# A nanobody against a hemerythrin domain, one mutant at a time

The most distinctive residue of this site is a glutamate that faces the starting nanobody's CDR2 arginines. It belongs to a hemerythrin domain-containing protein from Pseudomonadota, on a helical surface that mixes acidic and hydrophobic side chains.

Target sequence: MSQISQYMTQDHRACDERFASAEEAVSTQDWESAAVQFEGFQQAMERHLGMEEETLFPEFEQATGNTMGPTQMMRMEHEQMRDLIRQLAAALHAQDVDTYLGVSETLLIMMQQHNVKEEQILYPMTDQALGGTDVLDRMQQR

Starting nanobody (VHH): DVQLQESGGGLVQAGGSLRLSCAASGSISNFLMMGWWRQAPGKEREFVARIRRDGSTKLADSVKGRFTISIDSAENTLALQMNRLKPEDTAVYYCFAYSKYFYWGQGTQVTVSS

All structures and substitution effects here are computed predictions, not measurements. Numbering is sequential along each chain and follows no antibody scheme. Substitutions are always in the binder, and each mutant is compared with the parent sequence, meaning the best design so far.

## CDR2 and target E105

The first mutant is R50→I, at a CDR2 arginine that rests against that glutamate, target E105, and forms a salt bridge with it. Here is the call for R50→I: predicted binding is sharply down. The model cannot place the mutant reliably. Isoleucine has no charge to offer a carboxylate, so the missing salt bridge is the likely cause.

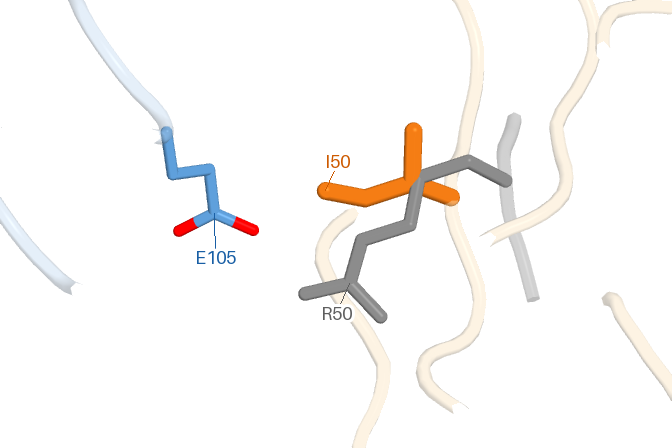
R50→I beside target E105, with the old side chain in gray, the new one in orange and target residues in blue. These views use one predicted model apiece and draw its polar contacts as dashes; the description keeps to bonds found in a majority of the models.

## CDR3 across the target helices

F102→E replaces a CDR3 ring that lies against target L108 and Q112. The substitution reduces predicted affinity, and no dependable pose emerges. A carboxylate is probably costly to bury beside a leucine.

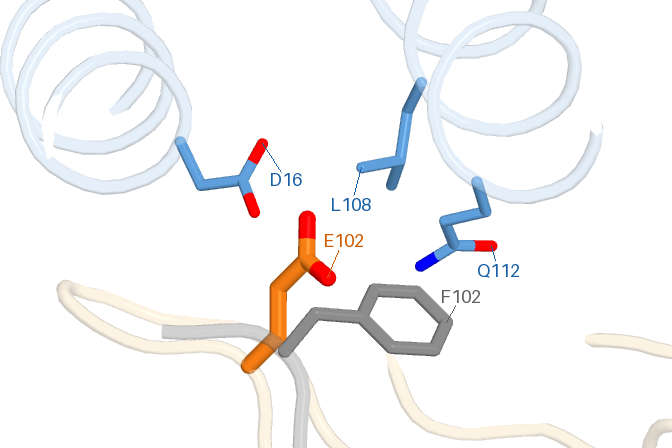
F102→E with target D16, L108 and Q112.

Y101→R comes paired with F102→I. The tyrosine touches and hydrogen-bonds to target E17, while the phenylalanine covers target L108 and Q112. The thing to know about this pair is that it greatly strengthens the modelled interaction, so it becomes the parent sequence.

R101 forms a salt bridge with target E17, and I102 keeps the ring's partners while adding target D16. Binder F96, Y98 and W104 also gain contact with target L108, F19 and Q112, respectively. Charge pairing and closer packing are both plausible explanations, but neither substitution is tested alone.

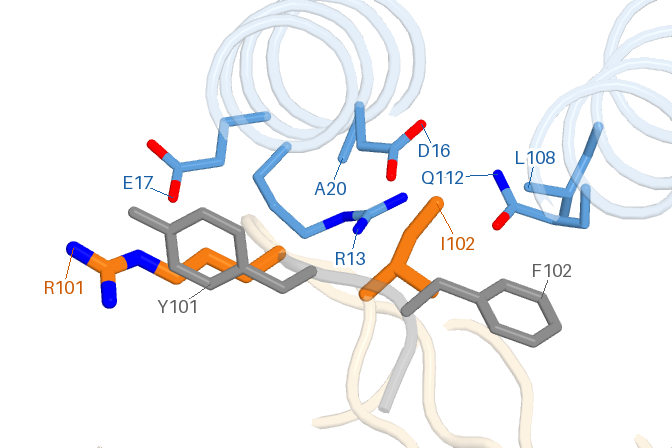
Y101→R and F102→I with target D16, E17, L108 and Q112 among the residues shown.

Next, S99→G removes a side chain that only grazes target A20, and I102→F swaps out the isoleucine lying against target D16, L108 and Q112. Note on this pair: predicted binding goes up, and both substitutions are carried forward.

G99 still only brushes target A20, and F102 sits on target L108 and Q112. Elsewhere, binder R53 gains a salt bridge to target E24 and binder E44 a hydrogen bond to target Q113, although binder F96 leaves target L108. Glycine may let the loop settle differently around the ring, but the two effects cannot be separated.

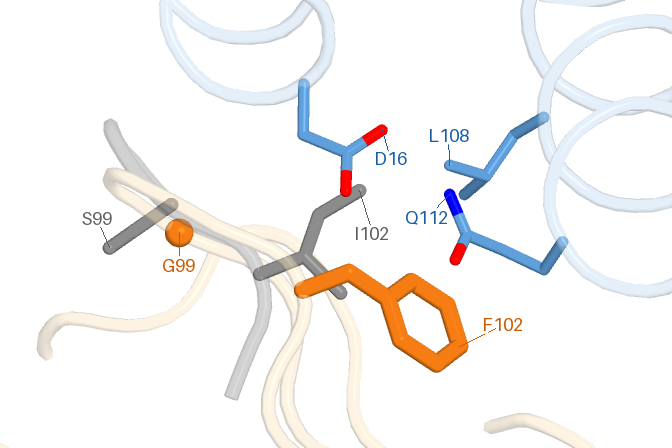
S99→G and I102→F with target D16, L108 and Q112.

F102→Q puts an amide where the ring meets target L108 and Q112. Engineered into the parent sequence, it loosens predicted binding considerably. Q102 touches target D16 and hydrogen-bonds to target Q112, but no longer packs against L108. The polar contact apparently cannot make up for the lost hydrophobic one.

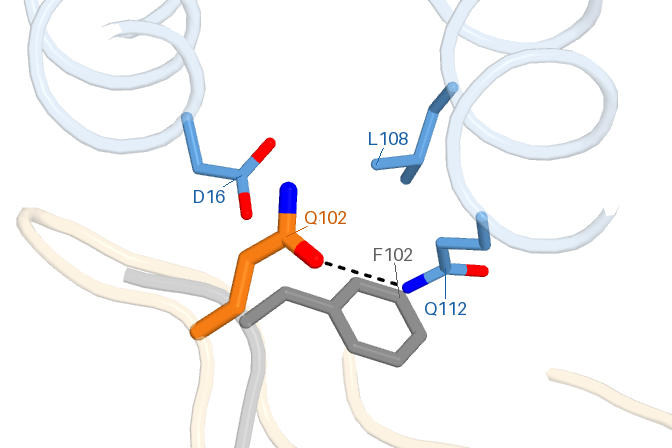
F102→Q with target D16, L108 and Q112.

G99→L and K100→G change neighbouring CDR3 residues: the glycine skims target A20, and the lysine skims target D16, E17 and A20. A quick pass on this pair suggests that it badly hurts predicted binding. The mutant has no reliable pose, and such light original contacts do not explain the drop. Moving a glycine could alter the loop's shape, but that is a guess.

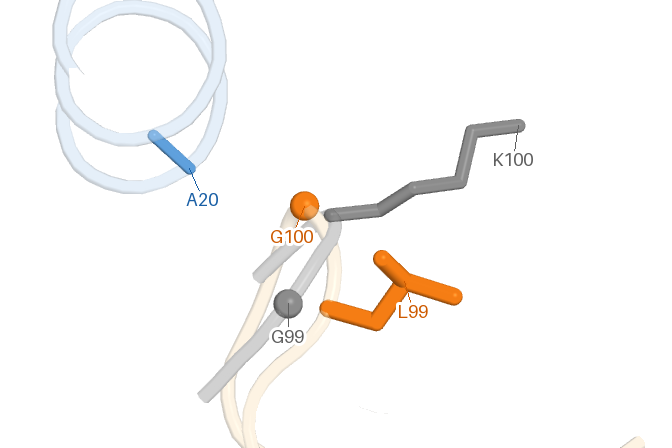
G99→L and K100→G near target A20.

## The CDR loops along the acidic patches

L32→Y enlarges a CDR1 residue that leans on target E23. The call here is that predicted binding is about flat, and the parent sequence keeps leucine. Y32 hardly reaches E23, and the salt bridges from binder R52 to target E23 and binder R53 to target E24 disappear. The contacts do not show why those losses cost so little.

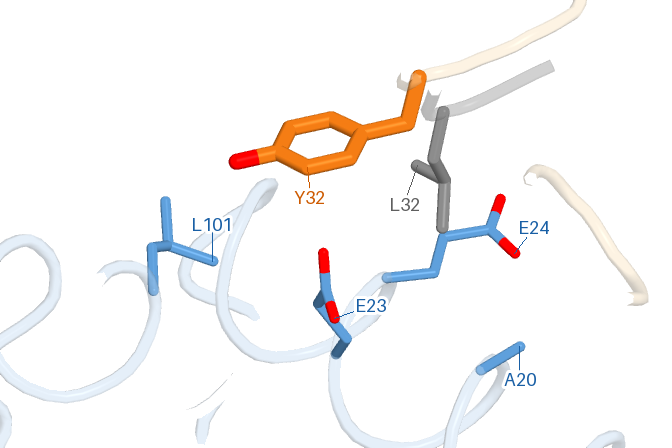
L32→Y with target A20, E23, E24 and L101.

R50→Y and R101→F replace arginines that form salt bridges with target E105 and E17, respectively. Together, the substitutions greatly reduce predicted affinity and leave the binder's placement uncertain. Neutral rings probably make poor stand-ins for these charges, though each one's share of the loss is unknown.

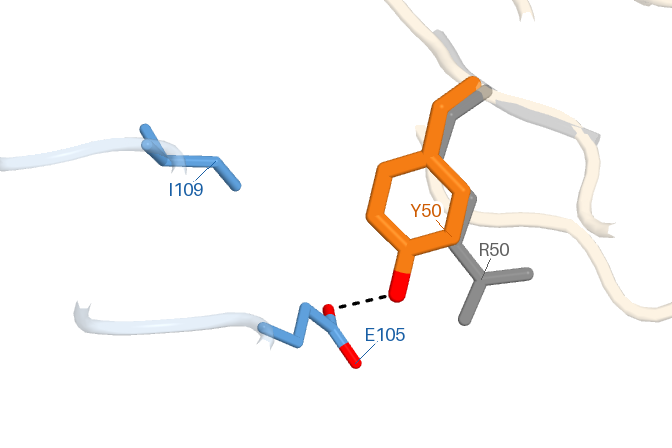
R50→Y with target E105 and I109.

Y98→R arrives with R101→Y. In CDR3, Y98 contacts target F19, A20 and L108 and hydrogen-bonds to target E23, while R101 pairs with target E17. What to know about this mutant is that it severely weakens the modelled interaction.

R98 makes a salt bridge to target E23 and a hydrogen bond to the backbone of target A20, but gives up F19 and L108. Y101 offers target E17 a hydrogen bond in place of a salt bridge, and binder R53 and K58 lose their bridges to target E24 and E105. Lost hydrophobic packing, lost charge pairs or both could be responsible.

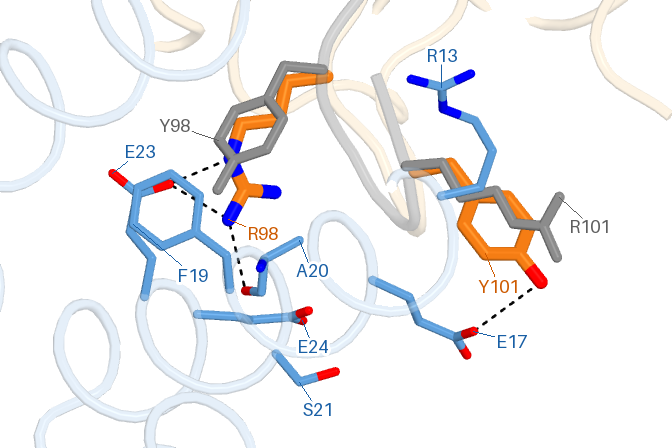
Y98→R and R101→Y with target residues including E17, F19, A20 and E23.

Y98→I changes the same tyrosine alone, with its contacts to target F19, A20, E23 and L108. Note on Y98→I: computed binding goes up, and this mutant becomes the parent sequence.

I98 keeps target A20 and L108 without the hydrogen bond to E23. Binder L32, F96 and F102 gain contact with target E24, L108 and D16, respectively, while some other contacts lapse, including the hydrogen bond from binder E44 to target Q113. A compact hydrophobic side chain may suit this alanine and leucine patch and let its neighbours move closer.

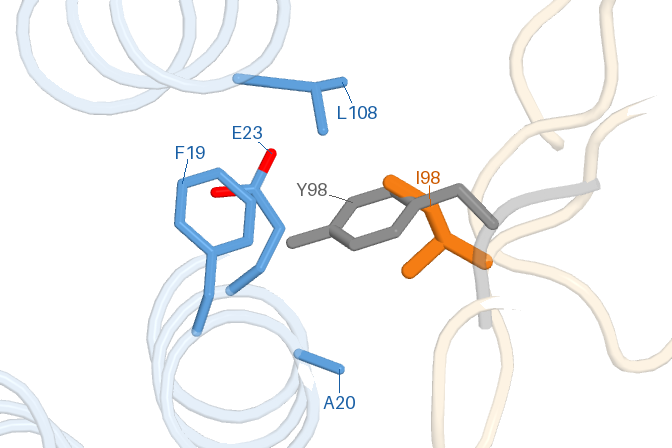
Y98→I with target F19, A20, E23 and L108.

R53→S shortens the CDR2 residue that forms a salt bridge with target E24. Built into the parent sequence, it loosens predicted binding a great deal. S53 makes no lasting contact with the target, and binder F96 comes off target L108, although binder R101 regains a salt bridge to target E17. Serine probably lacks both the reach and the charge for this acidic edge.

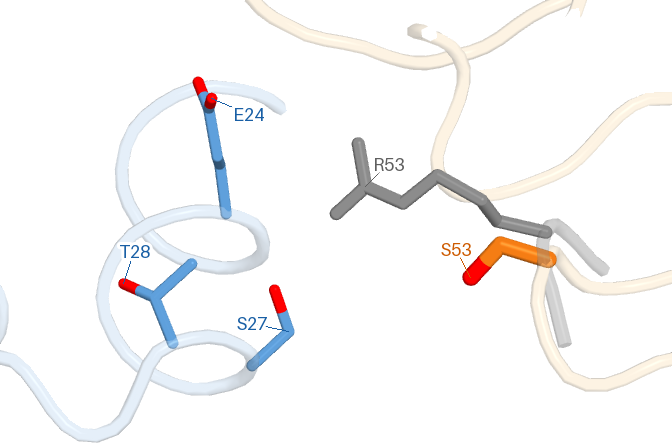
R53→S with target E24, S27 and T28.

## The central patch and its acidic rim

K100→N is combined with F102→T. The lysine just brushes target E17 and A20, whereas the ring now nestles among target D16, F19, A20, L108 and Q112. On a quick pass, the pair seems to hurt predicted binding severely. No trustworthy pose results. Losing the ring is the likelier cause, but the lysine substitution may contribute.

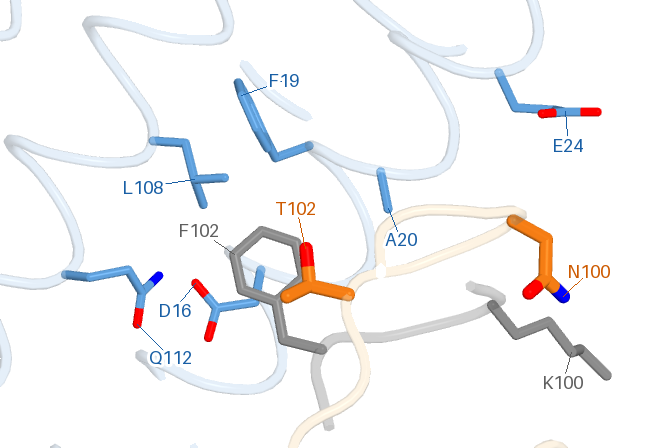
K100→N and F102→T with target D16, F19, A20, E24, L108 and Q112.

F102→A trims the side chain on that same patch to a methyl group. Here the call is that predicted binding is far down, and the model finds no convincing placement. Since alanine is also nonpolar, this position appears to need bulk as well as hydrophobicity.

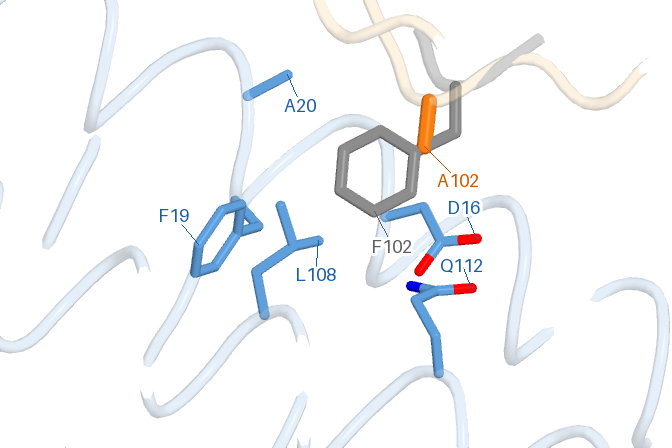
F102→A with target D16, F19, A20, L108 and Q112.

L32→D changes the CDR1 leucine that now rests on target E23 and E24. The substitution is predicted to reduce affinity steeply. There is no dependable pose to inspect, but repulsion between aspartate and those glutamates is a reasonable inference, and it fits the tolerance for uncharged tyrosine.

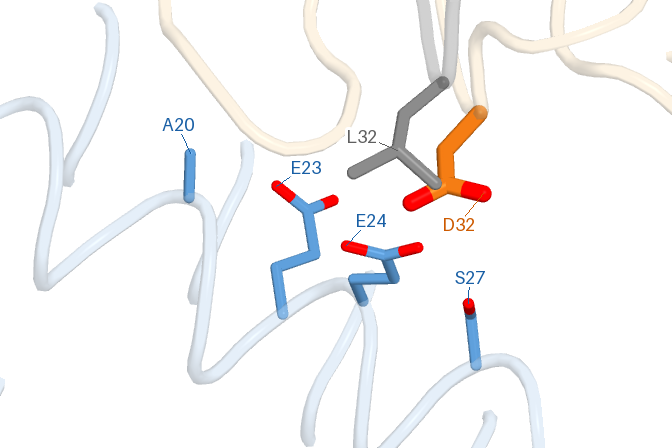
L32→D with target A20, E23, E24 and S27.

R50→K and F102→N alter the arginine paired with target E105 and the ring on the patch around target L108. The thing to know is that the modelled interaction becomes much weaker, with no settled pose. Asparagine fits the poor showing of polar residues at binder position 102, so this mutant cannot tell us whether lysine would serve at position 50.

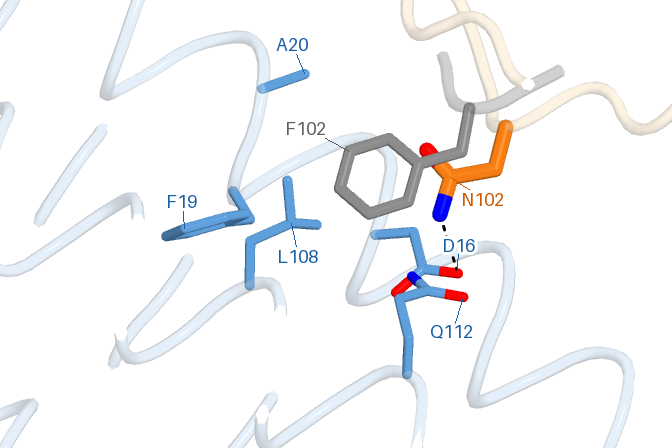
F102→N with target D16, F19, A20, L108 and Q112.

L32→I and R53→N replace the leucine against target E23 and E24 and the arginine bridging to E24. Note on these two: predicted binding goes down a long way. I32 touches target E23 and S27, N53 finds no stable partner, and binder E44 loses its salt bridge to target K117. The resemblance to R53→S points toward the missing arginine, though the isoleucine is not tested separately.

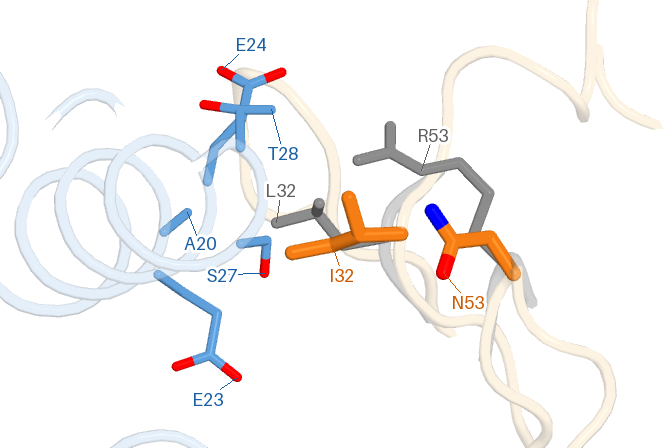
L32→I and R53→N with target A20, E23, E24, S27 and T28.

R52→T replaces a CDR2 arginine that forms salt bridges with target E23 and E105 and hydrogen-bonds to the backbone of target L101. Engineered into the parent sequence, it greatly loosens predicted binding, and the mutant cannot be placed with confidence. Threonine is short and uncharged, so it presumably cannot link these acidic regions as arginine does.

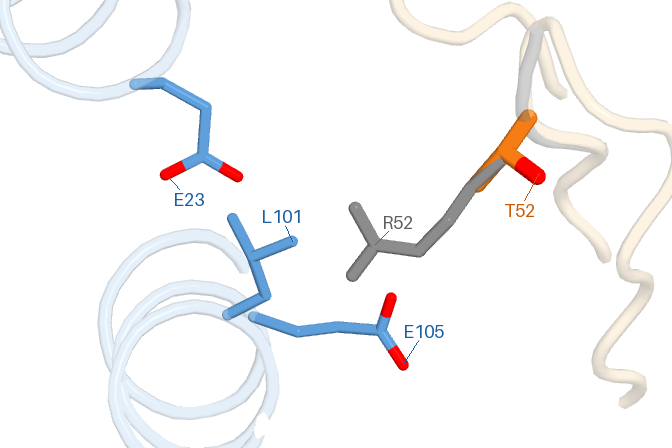
R52→T laid onto the parent sequence's pose, with target E23, L101 and E105.

## The whole interface

The best design carries Y98→I, S99→G and Y101→R, with F102 back as it began. It is predicted to bind far better than the starting nanobody, and its interface is modelled with confidence.

Final sequence: DVQLQESGGGLVQAGGSLRLSCAASGSISNFLMMGWWRQAPGKEREFVARIRRDGSTKLADSVKGRFTISIDSAENTLALQMNRLKPEDTAVYYCFAIGKRFYWGQGTQVTVSS

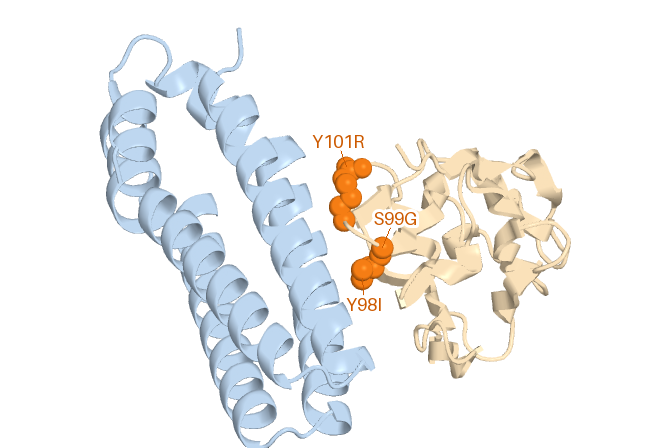
The final complex, with the target in pale blue, the binder in pale orange and side chains that differ from the start as orange spheres.

The predictions favor a hydrophobic centre bordered by positive charge. Binder position 102 needs a large nonpolar side chain over target L108 and its neighbours: phenylalanine serves, and isoleucine appears in one improved pair. At binder position 98, isoleucine is preferred to tyrosine against target A20 and L108.

Around that centre, the model favors binder arginines at 50, 52 and 53, facing target E105, E23 and E24, with an uncharged residue at 32. Binder G99 and R101, the latter beside target E17, are worth keeping, though each arrives with another substitution. Framework residues W37, Q39, E44, R45 and F47 contact the target helix from I109 to Q120, but their preferences are untested.

The substitutions to avoid, on these predictions, are small or polar residues at binder position 102, an acid at 32, neutral replacements for the CDR2 arginines, and leucine at 99 combined with glycine at 100.